# Tuning a nanobody against a DUF7684 protein

The surface this nanobody covers has an acidic helical face, a strand flanked by hydrophobic side chains, and loops carrying both kinds of charge. It belongs to a DUF7684 domain-containing protein from Burkholderiales. Every structure and every effect on binding described here is computed, and none has been measured.

Target: MSYSGKIVLFSASGYRPERDDVFLRDLLAARIELFCAVGVDAEKWEDALDWICIGEDELGEYVIVTTAHKDESLAEVVAFAEAFETRVPHSVQVVHR

Starting nanobody: QVQLVESGGGLVQVGGSLRLSCVVSGSIFRFSRLGWYRQAPGKRREMVADITRRGRTNYAGSVKGRFTISRDNAKKTSYLQMNNVKPEDTGVYYCRLLANGNYWGQGTQVTVSS

Computed backbone of the complex, before any changes:
Amino acid sequence: MSYSGKIVLFSASGYRPERDDVFLRDLLAARIELFCAVGVDAEKWEDALDWICIGEDELGEYVIVTTAHKDESLAEVVAFAEAFETRVPHSVQVVHR
Amino acid sequence: QVQLVESGGGLVQVGGSLRLSCVVSGSIFRFSRLGWYRQAPGKRREMVADITRRGRTNYAGSVKGRFTISRDNAKKTSYLQMNNVKPEDTGVYYCRLLANGNYWGQGTQVTVSS
């Protein structure tokens, strides 16, 4: 699956490592620039991608900017992501899980 | 255009204290995880501590209870307070800003003497 450099994740059912870690590692492999989590477990999503980027030895080659948005609507988070300055331009892609 | 400038390194006696500072240029600071790493001669660079943008901390086992990482978002500064230092704490300490890229400081030498 091809990912934009700006991902807004809308989490309806929460973060489940056994289901979701492959998806997060795919985002890292794609070297996306921004990940915004909104909805259930937004902070857990943020923490999980942060740790995946760092790797076991804490010397992770590439790190994605991650944010968690507990009190914002999806539309507000999309607007935040659209305005966020990245190294190259990206459209915002919403992913539902 | 992100620059990291470390300061505060130097000579410290066993059991003493030292505070390292890292000033970061750039607005991305507040969205970033911050870390301190160290490297002794002939060894791999290792994580010492990190702190998320919301203030959650993580420490290497060898420094837990002795070192404290903190951040001041207004000053765009990361701190490492080193207390009760031991000879094995000797090394070059590097500040790292973990964002949409890898940003490292130049390193500051800490030498623990008896």

Residues are numbered sequentially along each chain, without an antibody numbering scheme. Each step begins from the best design so far.

## Step 1: glycine 101 to glutamate

The binder's Gly101, in CDR3, forms a backbone hydrogen bond with target Val63. With glutamate there, the nanobody is predicted to associate less readily than the starting design, so the swap is dropped.

The variant has no reliable bound pose. Perhaps the loop, as arranged here, needs glycine's flexibility to pair with Val63.

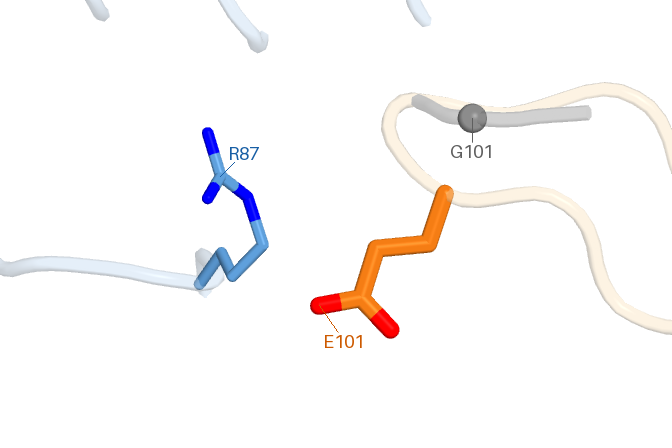
Glycine 101 to glutamate near target Arg87, with the old side chain gray, the new one orange and target residues blue. In every panel, a dashed line is a polar contact in that particular model; the text follows the consensus of the predictions, so the two can differ.

## Step 2: arginine 53 to lysine and asparagine 100 to tyrosine

In CDR2, Arg53 forms a salt bridge with target Glu46 and rests against Thr67. In CDR3, Asn100 hydrogen-bonds to target Glu33 and lies against it and Val65. With both swaps, the binder is expected to grip far more tightly, and this becomes the best design so far.

Lys53 bridges target Glu46 and Asp50 and hydrogen-bonds to the side chain and backbone of Thr66. Tyr100 spreads over target Glu33, Tyr62, Val65 and Arg87, and its backbone now pairs with Val63. The binder's Arg54 also gains a salt bridge to target Asp47. Better charge pairing and more buried surface could both contribute, and this step cannot separate them.

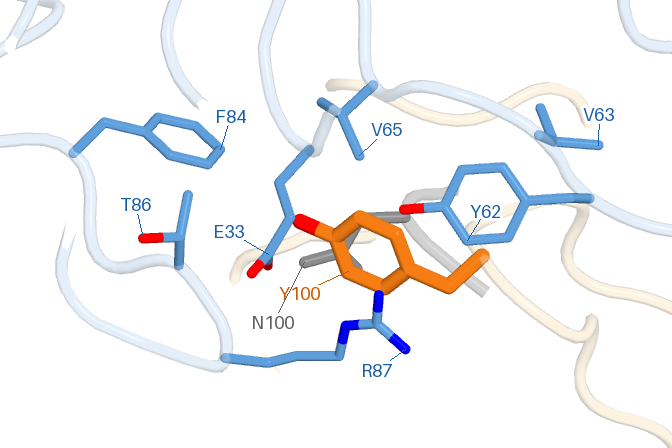
Asparagine 100 to tyrosine, with target Glu33, Tyr62, Val63, Val65 and Arg87.

## Step 3: arginine 96 to phenylalanine and tyrosine 100 to arginine

The binder's Arg96, in CDR3, hydrogen-bonds to the backbone of target Glu58, Leu59 and Gly60, while Tyr100 covers the patch around Val65. The double mutant should, by prediction, bind far less avidly than the best design so far, and it is discarded.

No dependable pose emerges. Phenylalanine cannot donate those hydrogen bonds, and arginine at 100 would bring a positive charge near target Arg87. Either could be responsible.

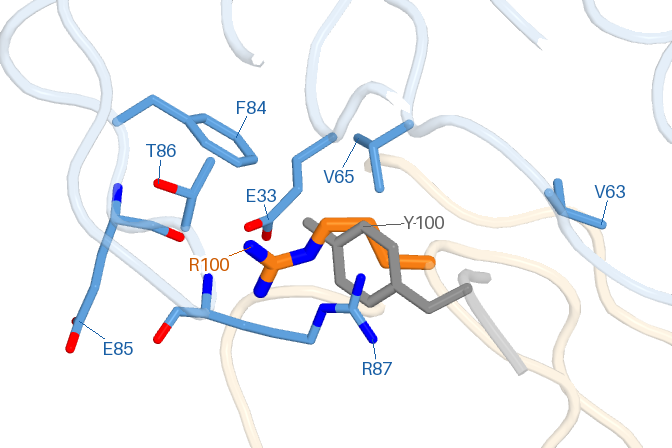
Tyrosine 100 to arginine, overlaid on the earlier design's pose, with target Glu33, Val65 and Arg87.

## Step 4: arginine 96 to glutamine

Here the binder's Arg96, with its hold on the target backbone from Glu58 to Gly60, changes alone. The predicted effect is much weaker binding, so arginine stays.

Gln96 makes no lasting contact, and the binder's Arg56 loses its salt bridge to target Asp47. Glutamine can donate hydrogen bonds, but it probably lacks the reach and charge that suit this loop's carbonyl oxygens.

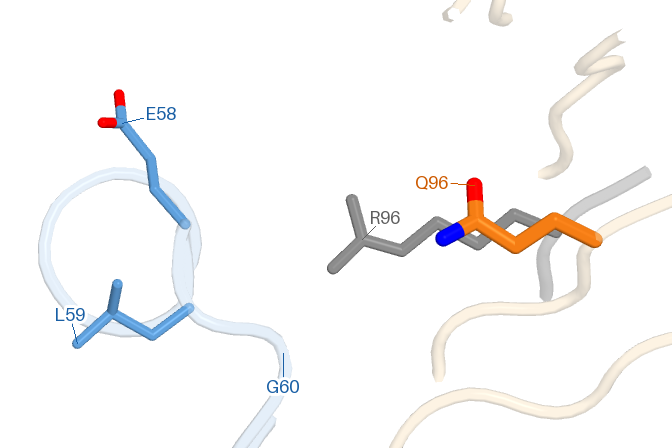
Arginine 96 to glutamine, with target Glu58, Leu59 and Gly60.

## Step 5: alanine 99 to phenylalanine

Ala99 in CDR3 only grazes target Val63 and Val65. With phenylalanine, the computed strength of binding shrinks sharply, and alanine is kept.

The model cannot place the variant with confidence. A ring beside valines sounds attractive, but there may be no room for one where CDR3 runs so close to the target.

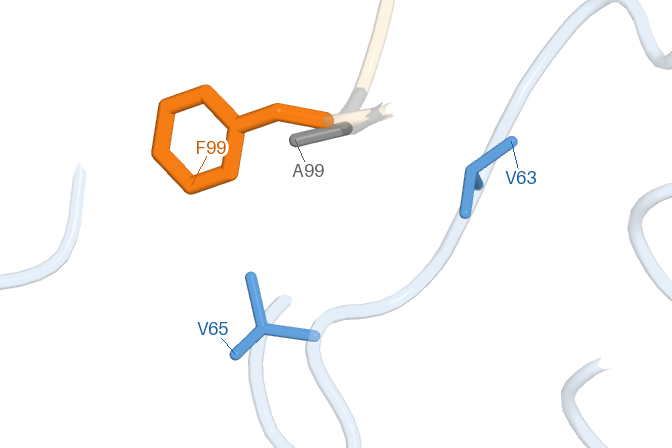
Alanine 99 to phenylalanine, with target Val63 and Val65.

## Step 6: phenylalanine 31 to methionine

Phe31 in CDR1 nestles against target Val65, Thr67, Phe80 and Phe84. For predicted binding, methionine is detrimental, and it is not adopted.

Met31 keeps Thr67 and Phe84 but loses Val65 and Phe80. A new hydrogen bond from the binder's Tyr37 to the backbone of target Glu58 does not make up the difference. A flexible chain probably fills this aromatic patch less well than a flat ring.

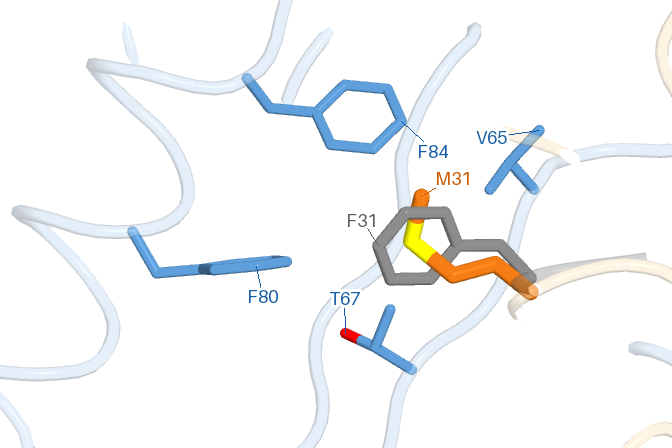
Phenylalanine 31 to methionine, with target Val65, Thr67, Phe80 and Phe84.

## Step 7: arginine 33 to glutamine

The binder's Arg33, in CDR1, began with a salt bridge to target Asp50, but by now it only leans on Ile54. The glutamine variant is predicted to associate more readily and becomes the best design so far.

Gln33 leans on Ile54 too, so the contacts don't explain the gain. One possibility is that, with Lys53 pairing with target Asp50, the arginine had become a charge that was costly to bury.

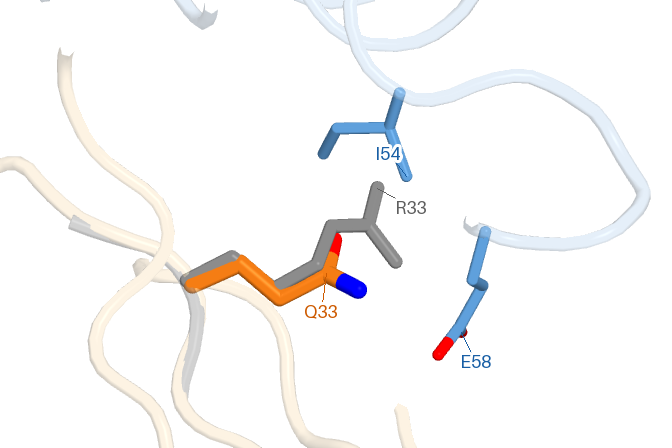
Arginine 33 to glutamine, with target Ile54 and Glu58.

## Step 8: glycine 101 to alanine

The binder's Gly101 now just brushes target Glu61 and Tyr62. Once alanine replaces it, the modelled grip is far looser than that of the best design so far, so glycine remains.

There is no trustworthy pose to inspect. Alanine may cost the loop flexibility while offering the nearby charged residues nothing in return.

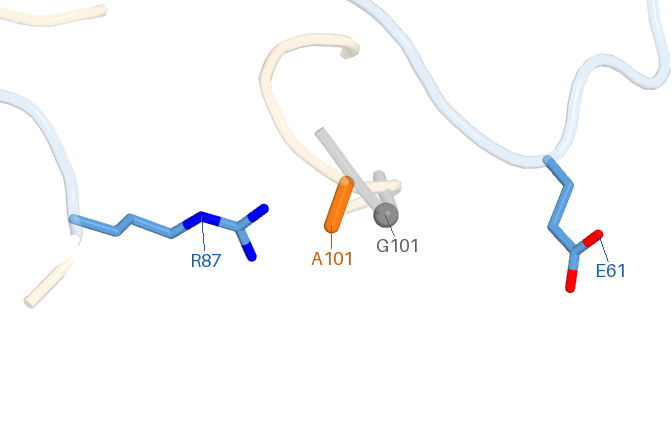
Glycine 101 to alanine, with target Glu61 and Arg87.

## Step 9: phenylalanine 31 to methionine, alongside Gln33

The binder's Phe31 still sits against target Val65, Thr67, Phe80 and Phe84. In this background, the methionine mutant is expected to bind far less avidly, and it is set aside.

This time no convincing pose forms. The result agrees with step 6 in suggesting that the ring anchors CDR1.

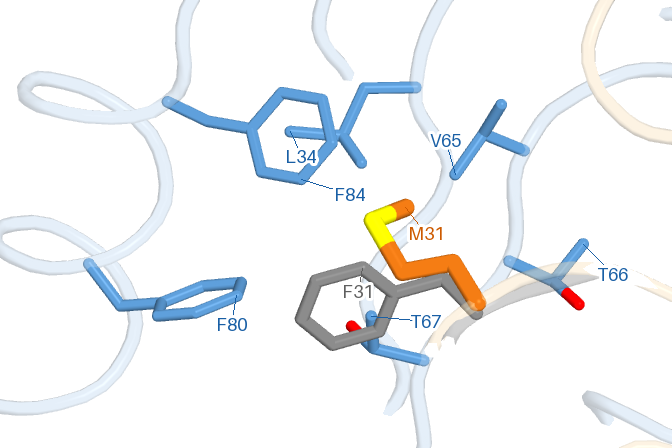
Phenylalanine 31 to methionine, overlaid on the earlier design's pose, with target Val65, Thr67, Phe80 and Phe84.

## Step 10: tyrosine 100 to glycine

The binder's Tyr100 lies across target Glu33, Tyr62, Val65 and Arg87, with its backbone bonded to Val63. The computed effect of glycine is that binding gets much weaker, so tyrosine stays.

The variant finds no reliable placement. Removing the side chain presumably leaves that surface uncovered and loosens the loop.

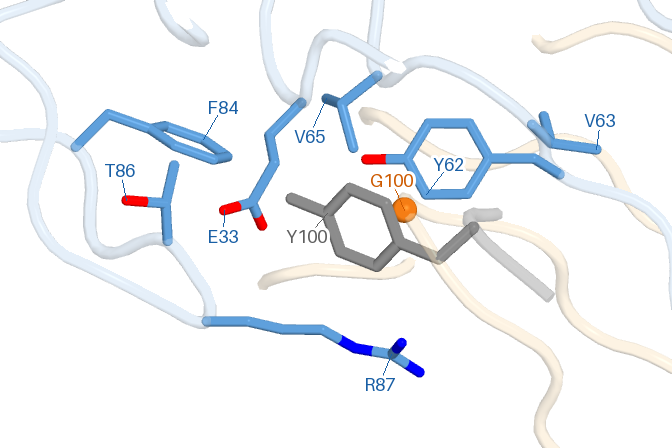
Tyrosine 100 to glycine, with target Glu33, Tyr62, Val63, Val65 and Arg87.

## Step 11: leucine 98 to isoleucine

Leu98 in CDR3 makes a hydrophobic contact with target Ile54. With isoleucine, predicted binding strength falls steeply, and leucine is retained.

The resulting pose is too uncertain to read. The two side chains are the same size, so shape is the likely issue: isoleucine branches closer to the backbone and could distort the loop.

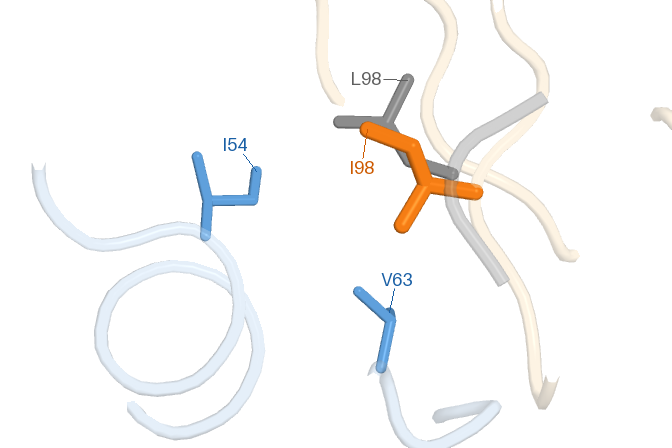
Leucine 98 to isoleucine, with target Ile54 and Val63.

## Step 12: tyrosine 100 to phenylalanine

This swap removes only the hydroxyl from the binder's ring that covers target Glu33, Tyr62, Val65 and Arg87. As far as modelled binding goes, it is strongly detrimental and is rejected.

Phe100 keeps most contacts, including the Val63 backbone bond, but trades target Tyr62 for Thr86. In CDR1, Phe31 loses target Val65 and Gln33 loses Ile54, while Leu98 and Asn102 in CDR3 gain contacts. The hydroxyl may help seat the ring among polar neighbors, though no specific hydrogen bond accounts for so large a drop.

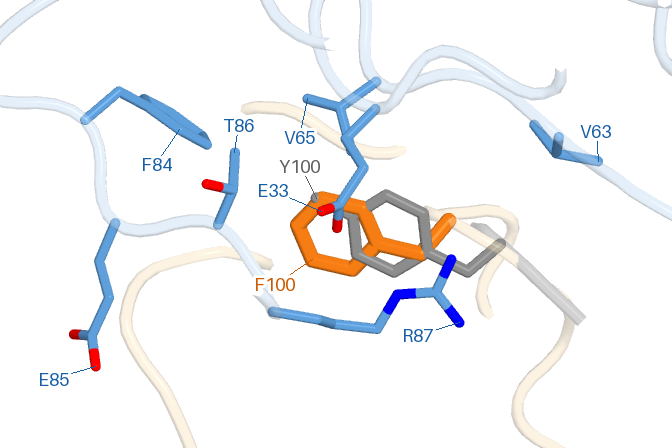
Tyrosine 100 to phenylalanine, with target Glu33, Val63, Val65, Thr86 and Arg87.

## Step 13: tyrosine 100 to asparagine

Here the binder's Tyr100, spanning target Glu33, Tyr62, Val65 and Arg87, reverts to the starting residue. The variant is predicted to associate far less readily than the best design so far and is not kept.

Asn100 regains its hydrogen bond to target Glu33 but reaches neither Tyr62 nor Arg87. The pose shifts, and the binder's Arg54 and Arg96 lose their bonds to target Asp47 and Glu58, respectively. Since Lys53 is still present, this suggests that tyrosine supplied at least part of the gain in step 2.

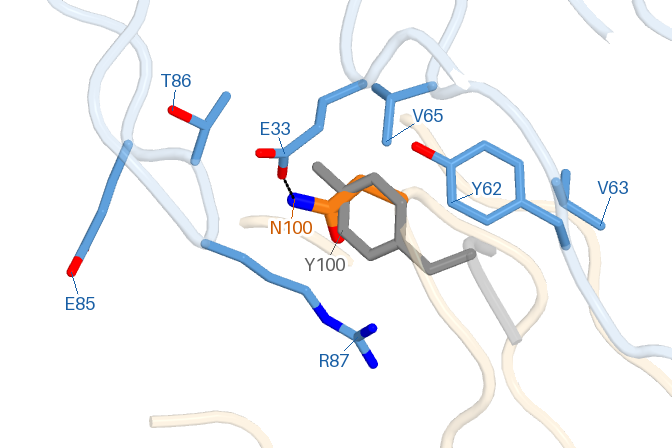
Tyrosine 100 to asparagine, with target Glu33, Tyr62, Val63, Val65 and Arg87.

## Step 14: tyrosine 103 to histidine

Tyr103, at the end of CDR3, makes only glancing contact with target Arg87. With histidine, the binder is expected to hold on far more loosely, so tyrosine stays.

His103 has no persistent target contact. Losing so light a touch hardly explains the result, and the tyrosine may instead support the shape of CDR3.

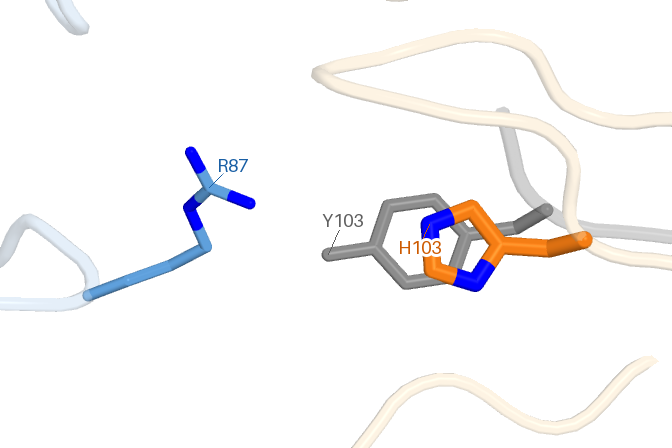
Tyrosine 103 to histidine, with target Arg87.

## Step 15: glycine 101 to glutamate, alongside Gln33, Lys53 and Tyr100

The binder's Gly101 still only skims target Glu61 and Tyr62. The glutamate mutant is predicted to bind more avidly and becomes the best design so far.

Glu101 forms salt bridges with target Arg31 and Arg87 and rests against Tyr62. Those charge pairs plausibly repay the loss of glycine, as alanine could not. The contrast with step 1 may arise because position 100 has taken over the Val63 backbone bond, freeing position 101, although the other intervening swaps could also matter.

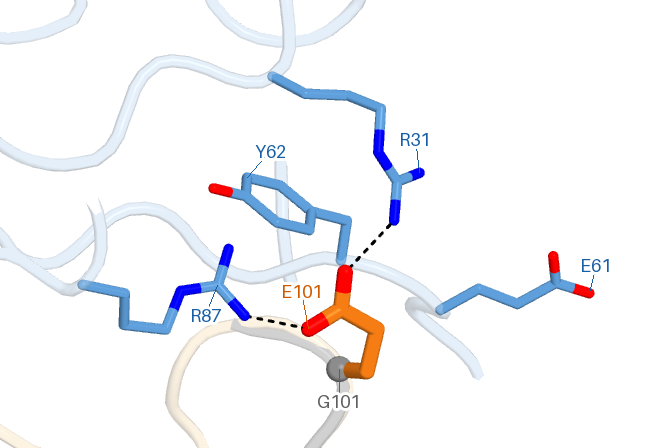
Glycine 101 to glutamate, with target Arg31, Glu61, Tyr62 and Arg87.

## Step 16: lysine 53 to asparagine

The binder's Lys53 pairs with target Glu46 and Asp50 and hydrogen-bonds to Thr66. The predicted effect of asparagine is much weaker binding, so lysine is kept.

No well-defined pose remains. Short and neutral, asparagine probably cannot stand in for a long cation between acidic side chains.

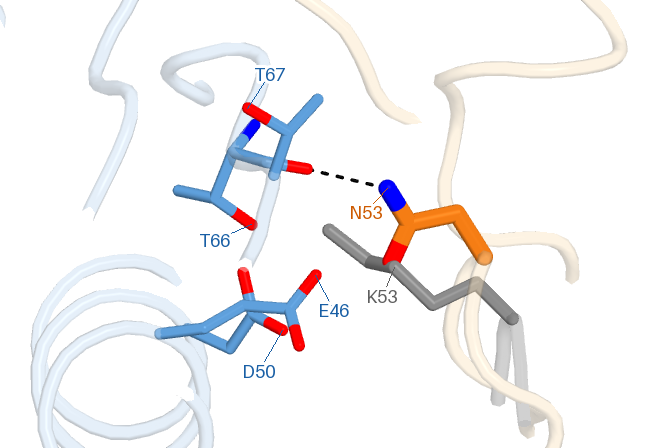
Lysine 53 to asparagine, with target Glu46, Asp50, Thr66 and Thr67.

## The resulting design

The best design overall comes from step 15 and carries Gln33, Lys53, Tyr100 and Glu101. It is predicted to bind far better than the starting nanobody, with a confidently modelled interface in which Gln33 also hydrogen-bonds to target Glu58.

Final nanobody: QVQLVESGGGLVQVGGSLRLSCVVSGSIFRFSQLGWYRQAPGKRREMVADITKRGRTNYAGSVKGRFTISRDNAKKTSYLQMNNVKPEDTGVYYCRLLAYENYWGQGTQVTVSS

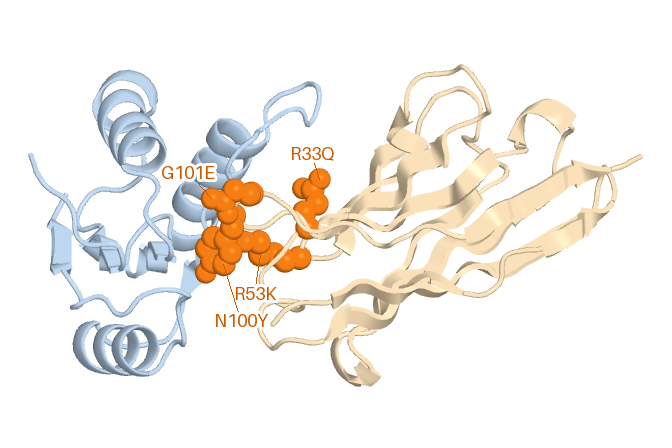
The final complex, with the target pale blue, the binder pale orange and side chains that differ from the start as orange spheres.

## What this target wants

The predictions favor matching charge locally. The binder's Lys53 and Arg54 face the acidic helix around target Glu46, Asp47 and Asp50, and Arg96 reaches the backbone at Glu58. Target Arg31 and Arg87 suit a glutamate at binder position 101, though only in the later background. At position 33, neutral glutamine is preferred to arginine once Lys53 and Tyr100 are present.

For packing, they favor Phe31 against target Phe80 and Phe84, Leu98 against Ile54, and tyrosine specifically at 100, with its backbone paired to Val63. They argue against shortening and neutralizing Lys53 or Arg96, adding bulk at Ala99, putting alanine at 101, or trading Tyr103 for histidine. Even conservative swaps at 31, 98 and 100 are predicted to weaken binding, so this surface appears to care about exact shape as well as chemistry.